The target was small ribosomal subunit protein uS8 from Aliivibrio fischeri.

Target sequence: MSMQDPISDMLTRVRNGQSANKVAVKMPSSKLKVAIAALLKAEGYIADFAVEGDIKPELEITLKYFQAKPVIEQIQRVSRPGLRVYKKNDALPSVMGGLGIAVVSTSKGLMSDRAARKAGLGGEIICYVA

Starting nanobody, numbered sequentially along the chain: EVQLVESGGGVVQPGGSLRLSCAASGFTFSILFMYWYRQAAGIERELIASIDSRGRANYVKSVKGRFTISRDNSENTMYLQMNSLRAEDTGLYYCAKLVLVIDRGPDVVVRVEDYWGQGTLVTVSS

The two are predicted to dock like this:
Amino acid sequence: MSMQDPISDMLTRVRNGQSANKVAVKMPSSKLKVAIAALLKAEGYIADFAVEGDIKPELEITLKYFQAKPVIEQIQRVSRPGLRVYKKNDALPSVMGGLGIAVVSTSKGLMSDRAARKAGLGGEIICYVA
Amino acid sequence: EVQLVESGGGVVQPGGSLRLSCAASGFTFSILFMYWYRQAAGIERELIASIDSRGRANYVKSVKGRFTISRDNSENTMYLQMNSLRAEDTGLYYCAKLVLVIDRGPDVVVRVEDYWGQGTLVTVSS
């Protein structure tokens, strides 16, 4: 784990938290982390998130379980510092045949691969979630 | 377009009070974090108070106990109540907001953005 990729750290904390059956995980806040959390909530993968704390705000993610199993089965970093991954609209990946999502950073904001295809947008592939 | 407008600055004697406000227009979304900064002449801008999405406030030591930050999410307005003002509180006061934008079209699009006001001047002098 390296603080050179804060997003990998975020995804690892989510993954480890679910494996340990935690209610929530905390991490230093950033714009991209908050945007990912908001998208994950809107797509039904987490229960909630909040930005809280003092001068150095923290992001808290409330994990989601269904029938005692984590709702997120897989969460995987794709683009990272030093090895960025960009895809055009027609090359956006599909995750588990559409049962999961690719989180895409586009010129219009963060969205799923489905949303990016509909909008005719490509972008940076941040992570896969299933 | 999103705009932040500070108001309530002015000239006040030591020991006096002022209430600053920061009104926001042009958005209908959740404000994640709101901040007040101040800048004295020749000094870098300093964070003095913040309030999070759950209403929890934090202050730097120099203003703690004298200043109170609050927010009204229904009006997108933040306030800074400044009591027991001192000469060292003189400066230009800025508000800033970290805002979550969720586009509610047929698909979800998310952005997180910073916004800054232009500042309101507070002068504490006898």
């Amino acid at each position: 784990m390296s603080m050179q990729d804060p997003i990998s750290d975020m995804l690892t904390r989510v993954r480890n938290g679910q494996s340990a059956n935690k209610v929530a995980v905390k991490m230093p806040s950033s714009k991209l982390k908050v945007a990912i959390a908001a998208l994950l909530k809107a797509e039904g993968y987490i229960a909630d998130f909040a930005v809280e704390g003092d001068i150095k705000p923290e992001l808290e993610i409330t994990l989601k379980y269904f029938q005692a199993k984590p709702v997120i089965e897989q969460i995987q970093r794709v683009s990272r510092p030093g090895l960025r991954v960009y895809k055009k609209n027609d090359a956006l990946p599909s995750v588990m045949g559409g049962l999961g999502i690719a989180v895409v950073s586009t010129s219009k904001g963060l969205m799923s691969d489905r949303a990016a295809r509909k909008a005719g947008l490509g972008g940076e592939i941040i992570c896969y979630v299933a | 377009e999103v705009q932040l407008v500070e108001s309530g600055g002015g000239v006040v004697q030591p020991g006096g009070s002022l209430r600053l406000s920061c009104a926001a227009s042009g958005f209908t979304f959740s404000i994640l974090f709101m901040y007040w900064y101040r800048q004295a002449a020749g000094i870098e801008r300093e964070l003095i108070a913040s309030i999070d999405s759950r209403g929890r406030a934090n202050y730097v030591k120099s203003v703690k106990g004298r200043f109170t930050i609050s927010r009204d999410n229904s009006e997108n307005t933040m306030y800074l109540q400044m009591n027991s003002l001192r000469a060292e509180d003189t400066g230009l006061y800025y508000c800033a907001k970290l805002v979550l934008v969720i586009d509610r079209g047929p698909d979800v699009v998310v952005r997180v953005e910073d916004y800054w006001g232009q500042g309101t001047l507070v002068t504490v002098s006898s």

All structures and outcomes here were computed rather than measured, and real binding may differ.

## Design 1: F33I

The prediction for F33I, in CDR1, was that binding went up. The binder's phenylalanine had rested against target V51, E52 and P57, whereas isoleucine touched E52 and G53. Binder S50 also gained a hydrogen bond to the target's G53 backbone, and binder D107 a salt bridge to target R114. The smaller side chain may have let neighbouring residues settle closer. F33I entered the working design.

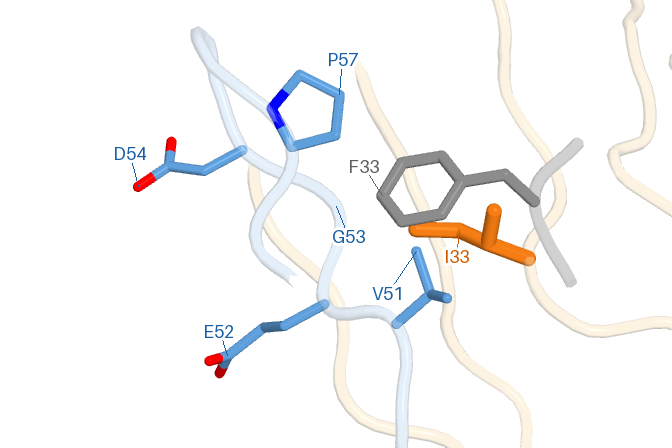
F33I, with the old side chain in gray, the new one in orange, and target V51, E52, G53, D54 and P57 in blue. The close-ups each come from a single predicted structure, whose polar contacts are dashed; the text follows the consensus of the predictions, so the two can differ.

## Design 2: N58Y

With N58Y, in CDR2, modelled binding was better. Asparagine had touched target G53 and hydrogen-bonded to its backbone, while tyrosine lay against D54 and I55 in the same target loop. Binder S50 lost its hold on G53, and binder D107 its bridge to target R114, so the broad aromatic contact was apparently worth more than those polar links. The substitution was kept.

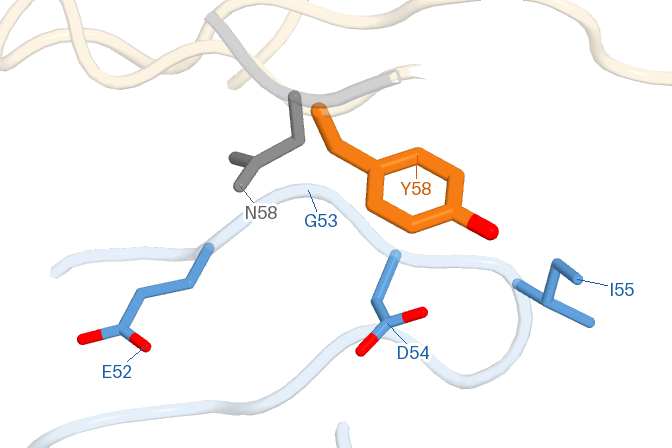
N58Y beside target E52, G53, D54 and I55.

## Design 3: R111S

The R111S variant was predicted to bind slightly less tightly than the working design. This CDR3 arginine had leaned on target loop residues K108 and G109, and the much shorter serine made no lasting contact. Binder L32 also left target V51. New contacts, from binder I33 to target V51 and P57 and from binder D52 to the target's G53 backbone, may have softened the loss. R111 stayed.

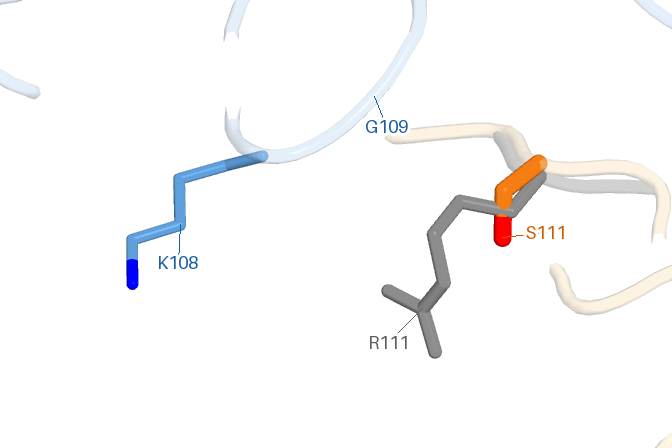
R111S with target K108 and G109.

## Design 4: D114L

D114L, in CDR3, was predicted to weaken binding greatly. The aspartate had formed a salt bridge with K31 on a target helix, and with leucine the binder could not be placed reliably. Leucine cannot balance a lysine's charge, so the ion pair may have been an important anchor. D114 was retained.

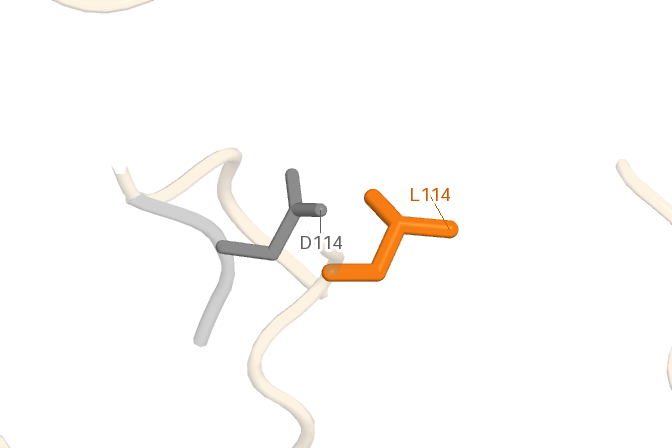
D114L, with the earlier binder overlaid on the new pose and no target residue near enough to draw.

## Design 5: V110N

The short version for V110N: much worse expected binding. This CDR3 valine had nestled against target helix residues A35, A38 and L39, while its backbone hydrogen-bonded to that of target L110. Asparagine gave no trustworthy pose. An amide probably suited this closely fitting nonpolar patch poorly, and the working design kept valine.

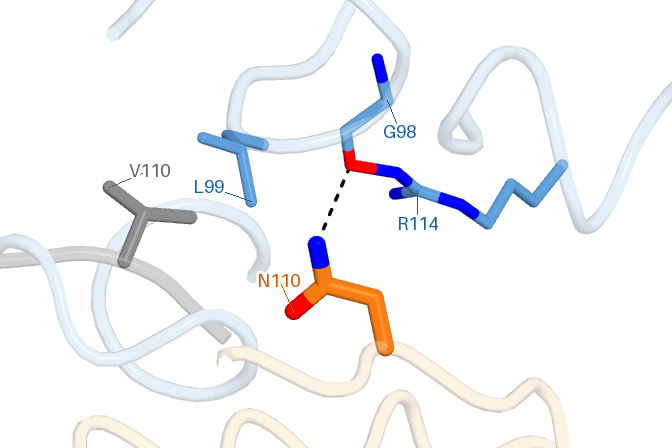
V110N, with the earlier binder overlaid on the new pose and target G98, L99 and R114 shown.

## Design 6: V108P

V108P, within CDR3, favored binding in the prediction. Valine had contacted target L39 and A42, and proline kept only A42. However, binder R54 gained a salt bridge to target D48, and binder D107 regained its bridge to target R114. Proline restricts the backbone, so it may have held the loop in a useful shape despite touching less. It joined F33I and N58Y in the working design.

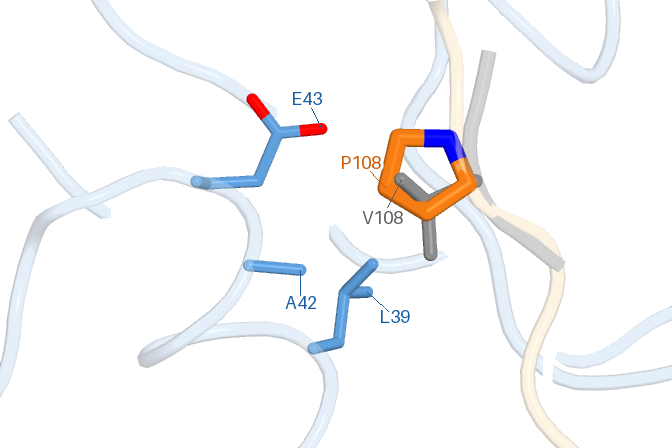
V108P next to target L39, A42 and E43.

## Design 7: L32F

For L32F, in CDR1, the computed call was that binding went sharply down. Leucine had sat on target strand residues F49 and V51. With phenylalanine the binder shifted, bringing the ring to target D54 and binder I33 to target D54 and K56. Salt bridges from binder R54 to target D48 and E60, and from binder R56 to target E52, were lost. The ring presumably did not fit leucine's site, and it was dropped.

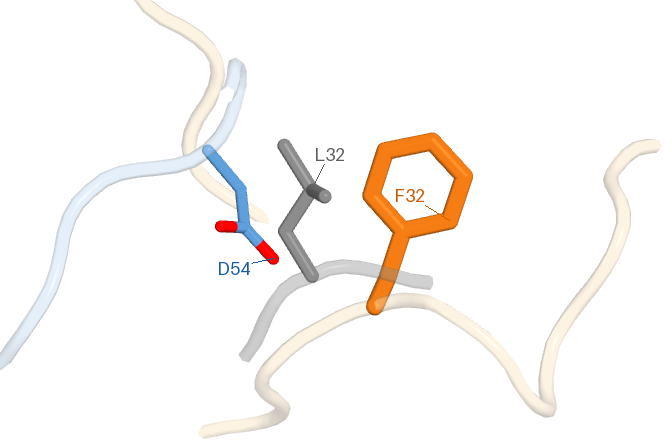
L32F near target D54, with the earlier binder overlaid on the new pose.

## Design 8: L32W

Under L32W, predicted binding was far worse. In place of leucine's contacts with target F49 and V51, there was no dependable arrangement to inspect. Tryptophan, like phenylalanine, is large and flat, which suggested that hydrophobicity alone was not enough here. L32 remained.

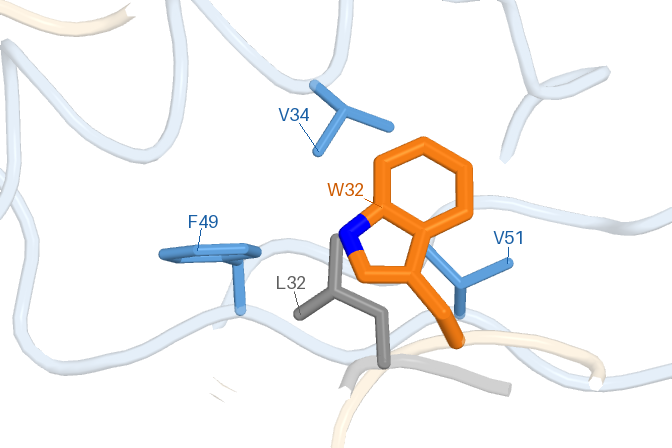
L32W with target V34, F49 and V51.

## Design 9: L100V

The L100V variant was expected to bind about as tightly as the working design. This CDR3 position traded contact with target A38 for target F49, so it still had a nonpolar partner. Binder R56 switched its salt bridge from target E52 to E60 and approached the like-charged target K26. Binder P108 reached target E43, while binder R111 left target G109. These changes seemed to cancel, and leucine stayed.

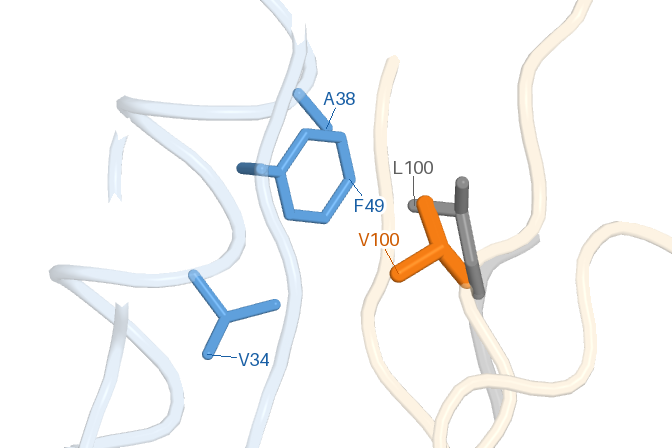
L100V among target V34, A38 and F49.

## Design 10: L32I

L32I was predicted to weaken binding severely. Leucine's fit against target F49 and V51 gave way to a complex too uncertain to interpret. Isoleucine is the same size but branches nearer the backbone. Together with the aromatic variants, this pointed to a need for leucine's particular shape, and the substitution was discarded.

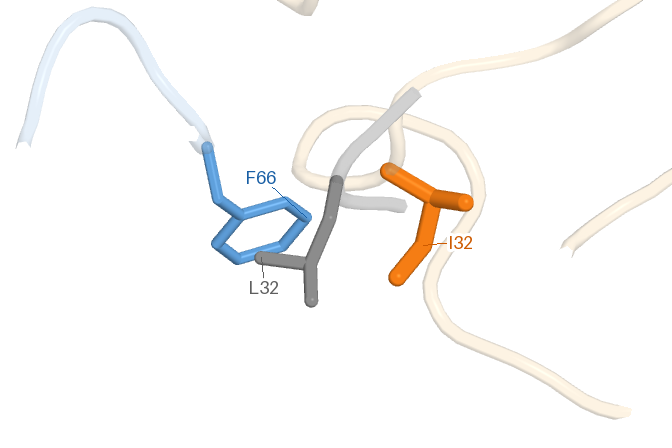
L32I and target F66, with the earlier binder overlaid on the new pose.

## Design 11: R56N

In short, R56N left predicted binding about the same. The CDR2 arginine had paired with target E52, and asparagine found no regular partner. Binder L32 also lost target F49, and binder R54 its bridge to target D48. In possible compensation, binder I33 and Y35 met target P57, and binder L47 met target I55. The E52 bridge looked dispensable, but R56N was not adopted.

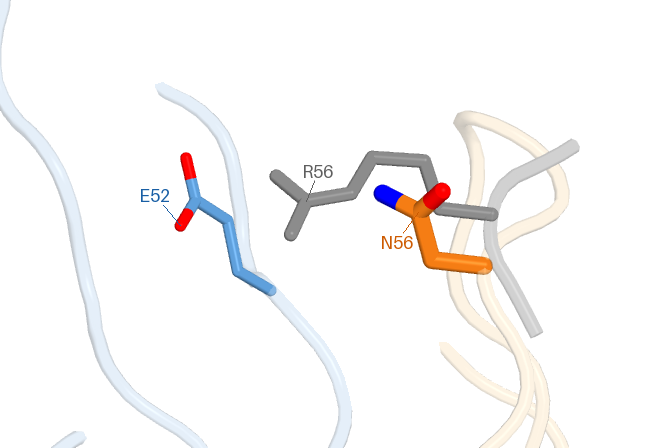
R56N beside target E52.

## Design 12: V112Q

V112Q, in CDR3, strongly disfavored binding in the model. Valine had fitted against target helix residues K31, V34 and A35, and no convincing placement emerged with glutamine. A longer, polar side chain was probably hard to accommodate on that mostly nonpolar surface. V112 was kept.

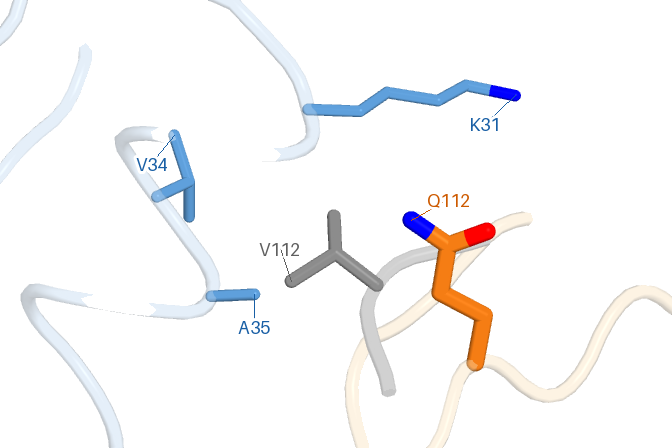
V112Q with target K31, V34 and A35.

## Design 13: D107E

The call for D107E was that predicted binding stayed roughly flat. Like aspartate, glutamate at this CDR3 position bridged to target R114 and K118 and touched A115, though it also came near the negative target E43. Binder Y35 gained contact with target P57, and binder R111 a hydrogen bond to the target's K108 backbone. Meanwhile, binder L32 lost target F49 and binder R54 lost both salt bridges. Either acid seemed to serve, and D107 stayed.

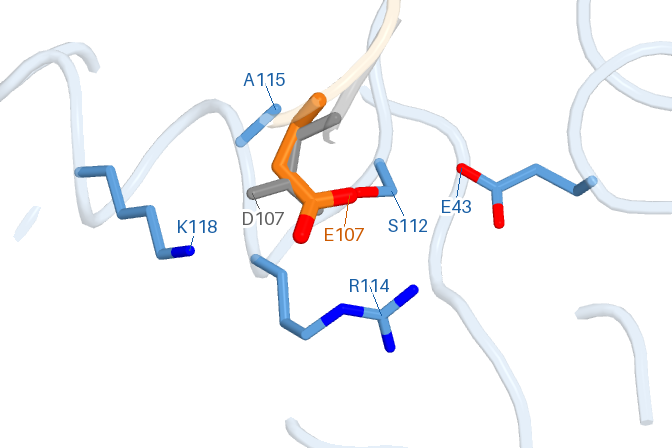
D107E with target E43, S112, R114, A115 and K118.

## Design 14: V110M

With V110M, computed binding was much worse. Valine had covered target A35, A38 and L39 beside its backbone bond to target L110, whereas methionine left the binder's position unresolved. Since both polar asparagine and nonpolar methionine fared badly, the site probably depended on valine's compact, branched shape. The working design was unchanged.

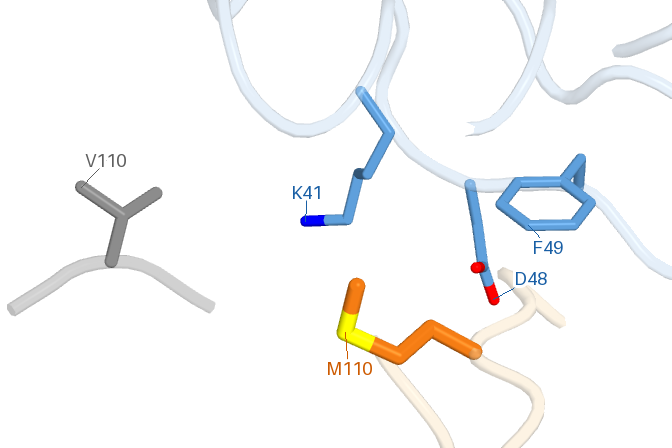
V110M, with the earlier binder overlaid on the new pose and target K41, D48 and F49 shown.

## Design 15: P108G

The P108G variant was predicted to bind far less tightly than the working design. Proline had rested on target A42, and glycine yielded no reliable complex. Glycine both removes the side chain and frees the backbone. The order of proline, then valine, then glycine was consistent with a benefit from loop stiffness. P108 was retained.

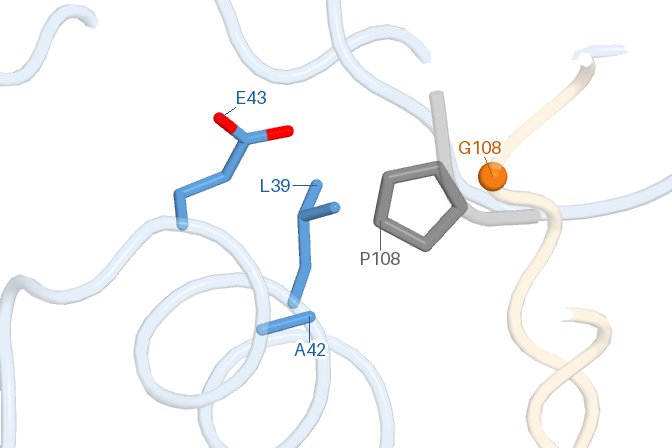
P108G near target L39, A42 and E43.

## The final design and the target's preferences

The best overall was design 6, carrying F33I, N58Y and V108P. Its predicted binding was far better than the starting nanobody's, with moderate confidence in the modelled interface.

Final sequence: EVQLVESGGGVVQPGGSLRLSCAASGFTFSILIMYWYRQAAGIERELIASIDSRGRAYYVKSVKGRFTISRDNSENTMYLQMNSLRAEDTGLYYCAKLVLVIDRGPDPVVRVEDYWGQGTLVTVSS

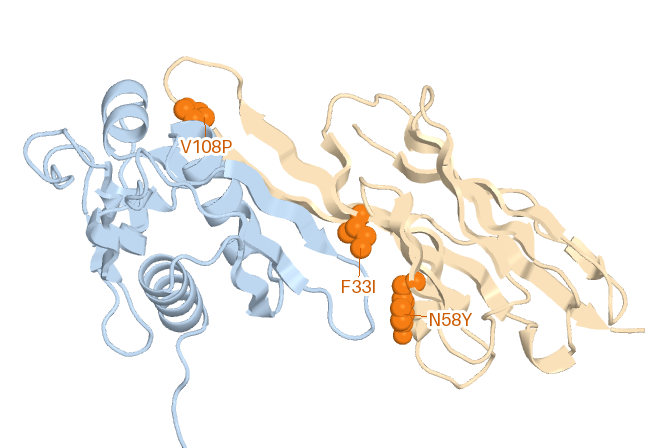
The final complex, with the target in pale blue, the binder in pale orange and the side chains changed by F33I, N58Y and V108P as orange spheres.

The predictions favored a closely fitting CDR3 along the target's helices. That meant compact valines at binder 110 and 112 against target V34, A35, A38 and L39, and proline at binder 108 over target A42. Acids flanked this core, with binder D114 facing target K31 and either aspartate or glutamate at binder 107 facing target R114 and K118. Arginine was slightly preferred to serine at binder 111.

Along the target's strand and loop from F49 to I55, the predictions favored leucine at binder 32, isoleucine over phenylalanine at 33, and tyrosine over asparagine at 58. Binder 56 tolerated asparagine, and 100 tolerated valine. The binder substitutions they argued against most were aromatic or beta-branched residues at 32, longer or polar side chains at 110 and 112, glycine at 108, and a hydrophobic replacement for the acid at 114.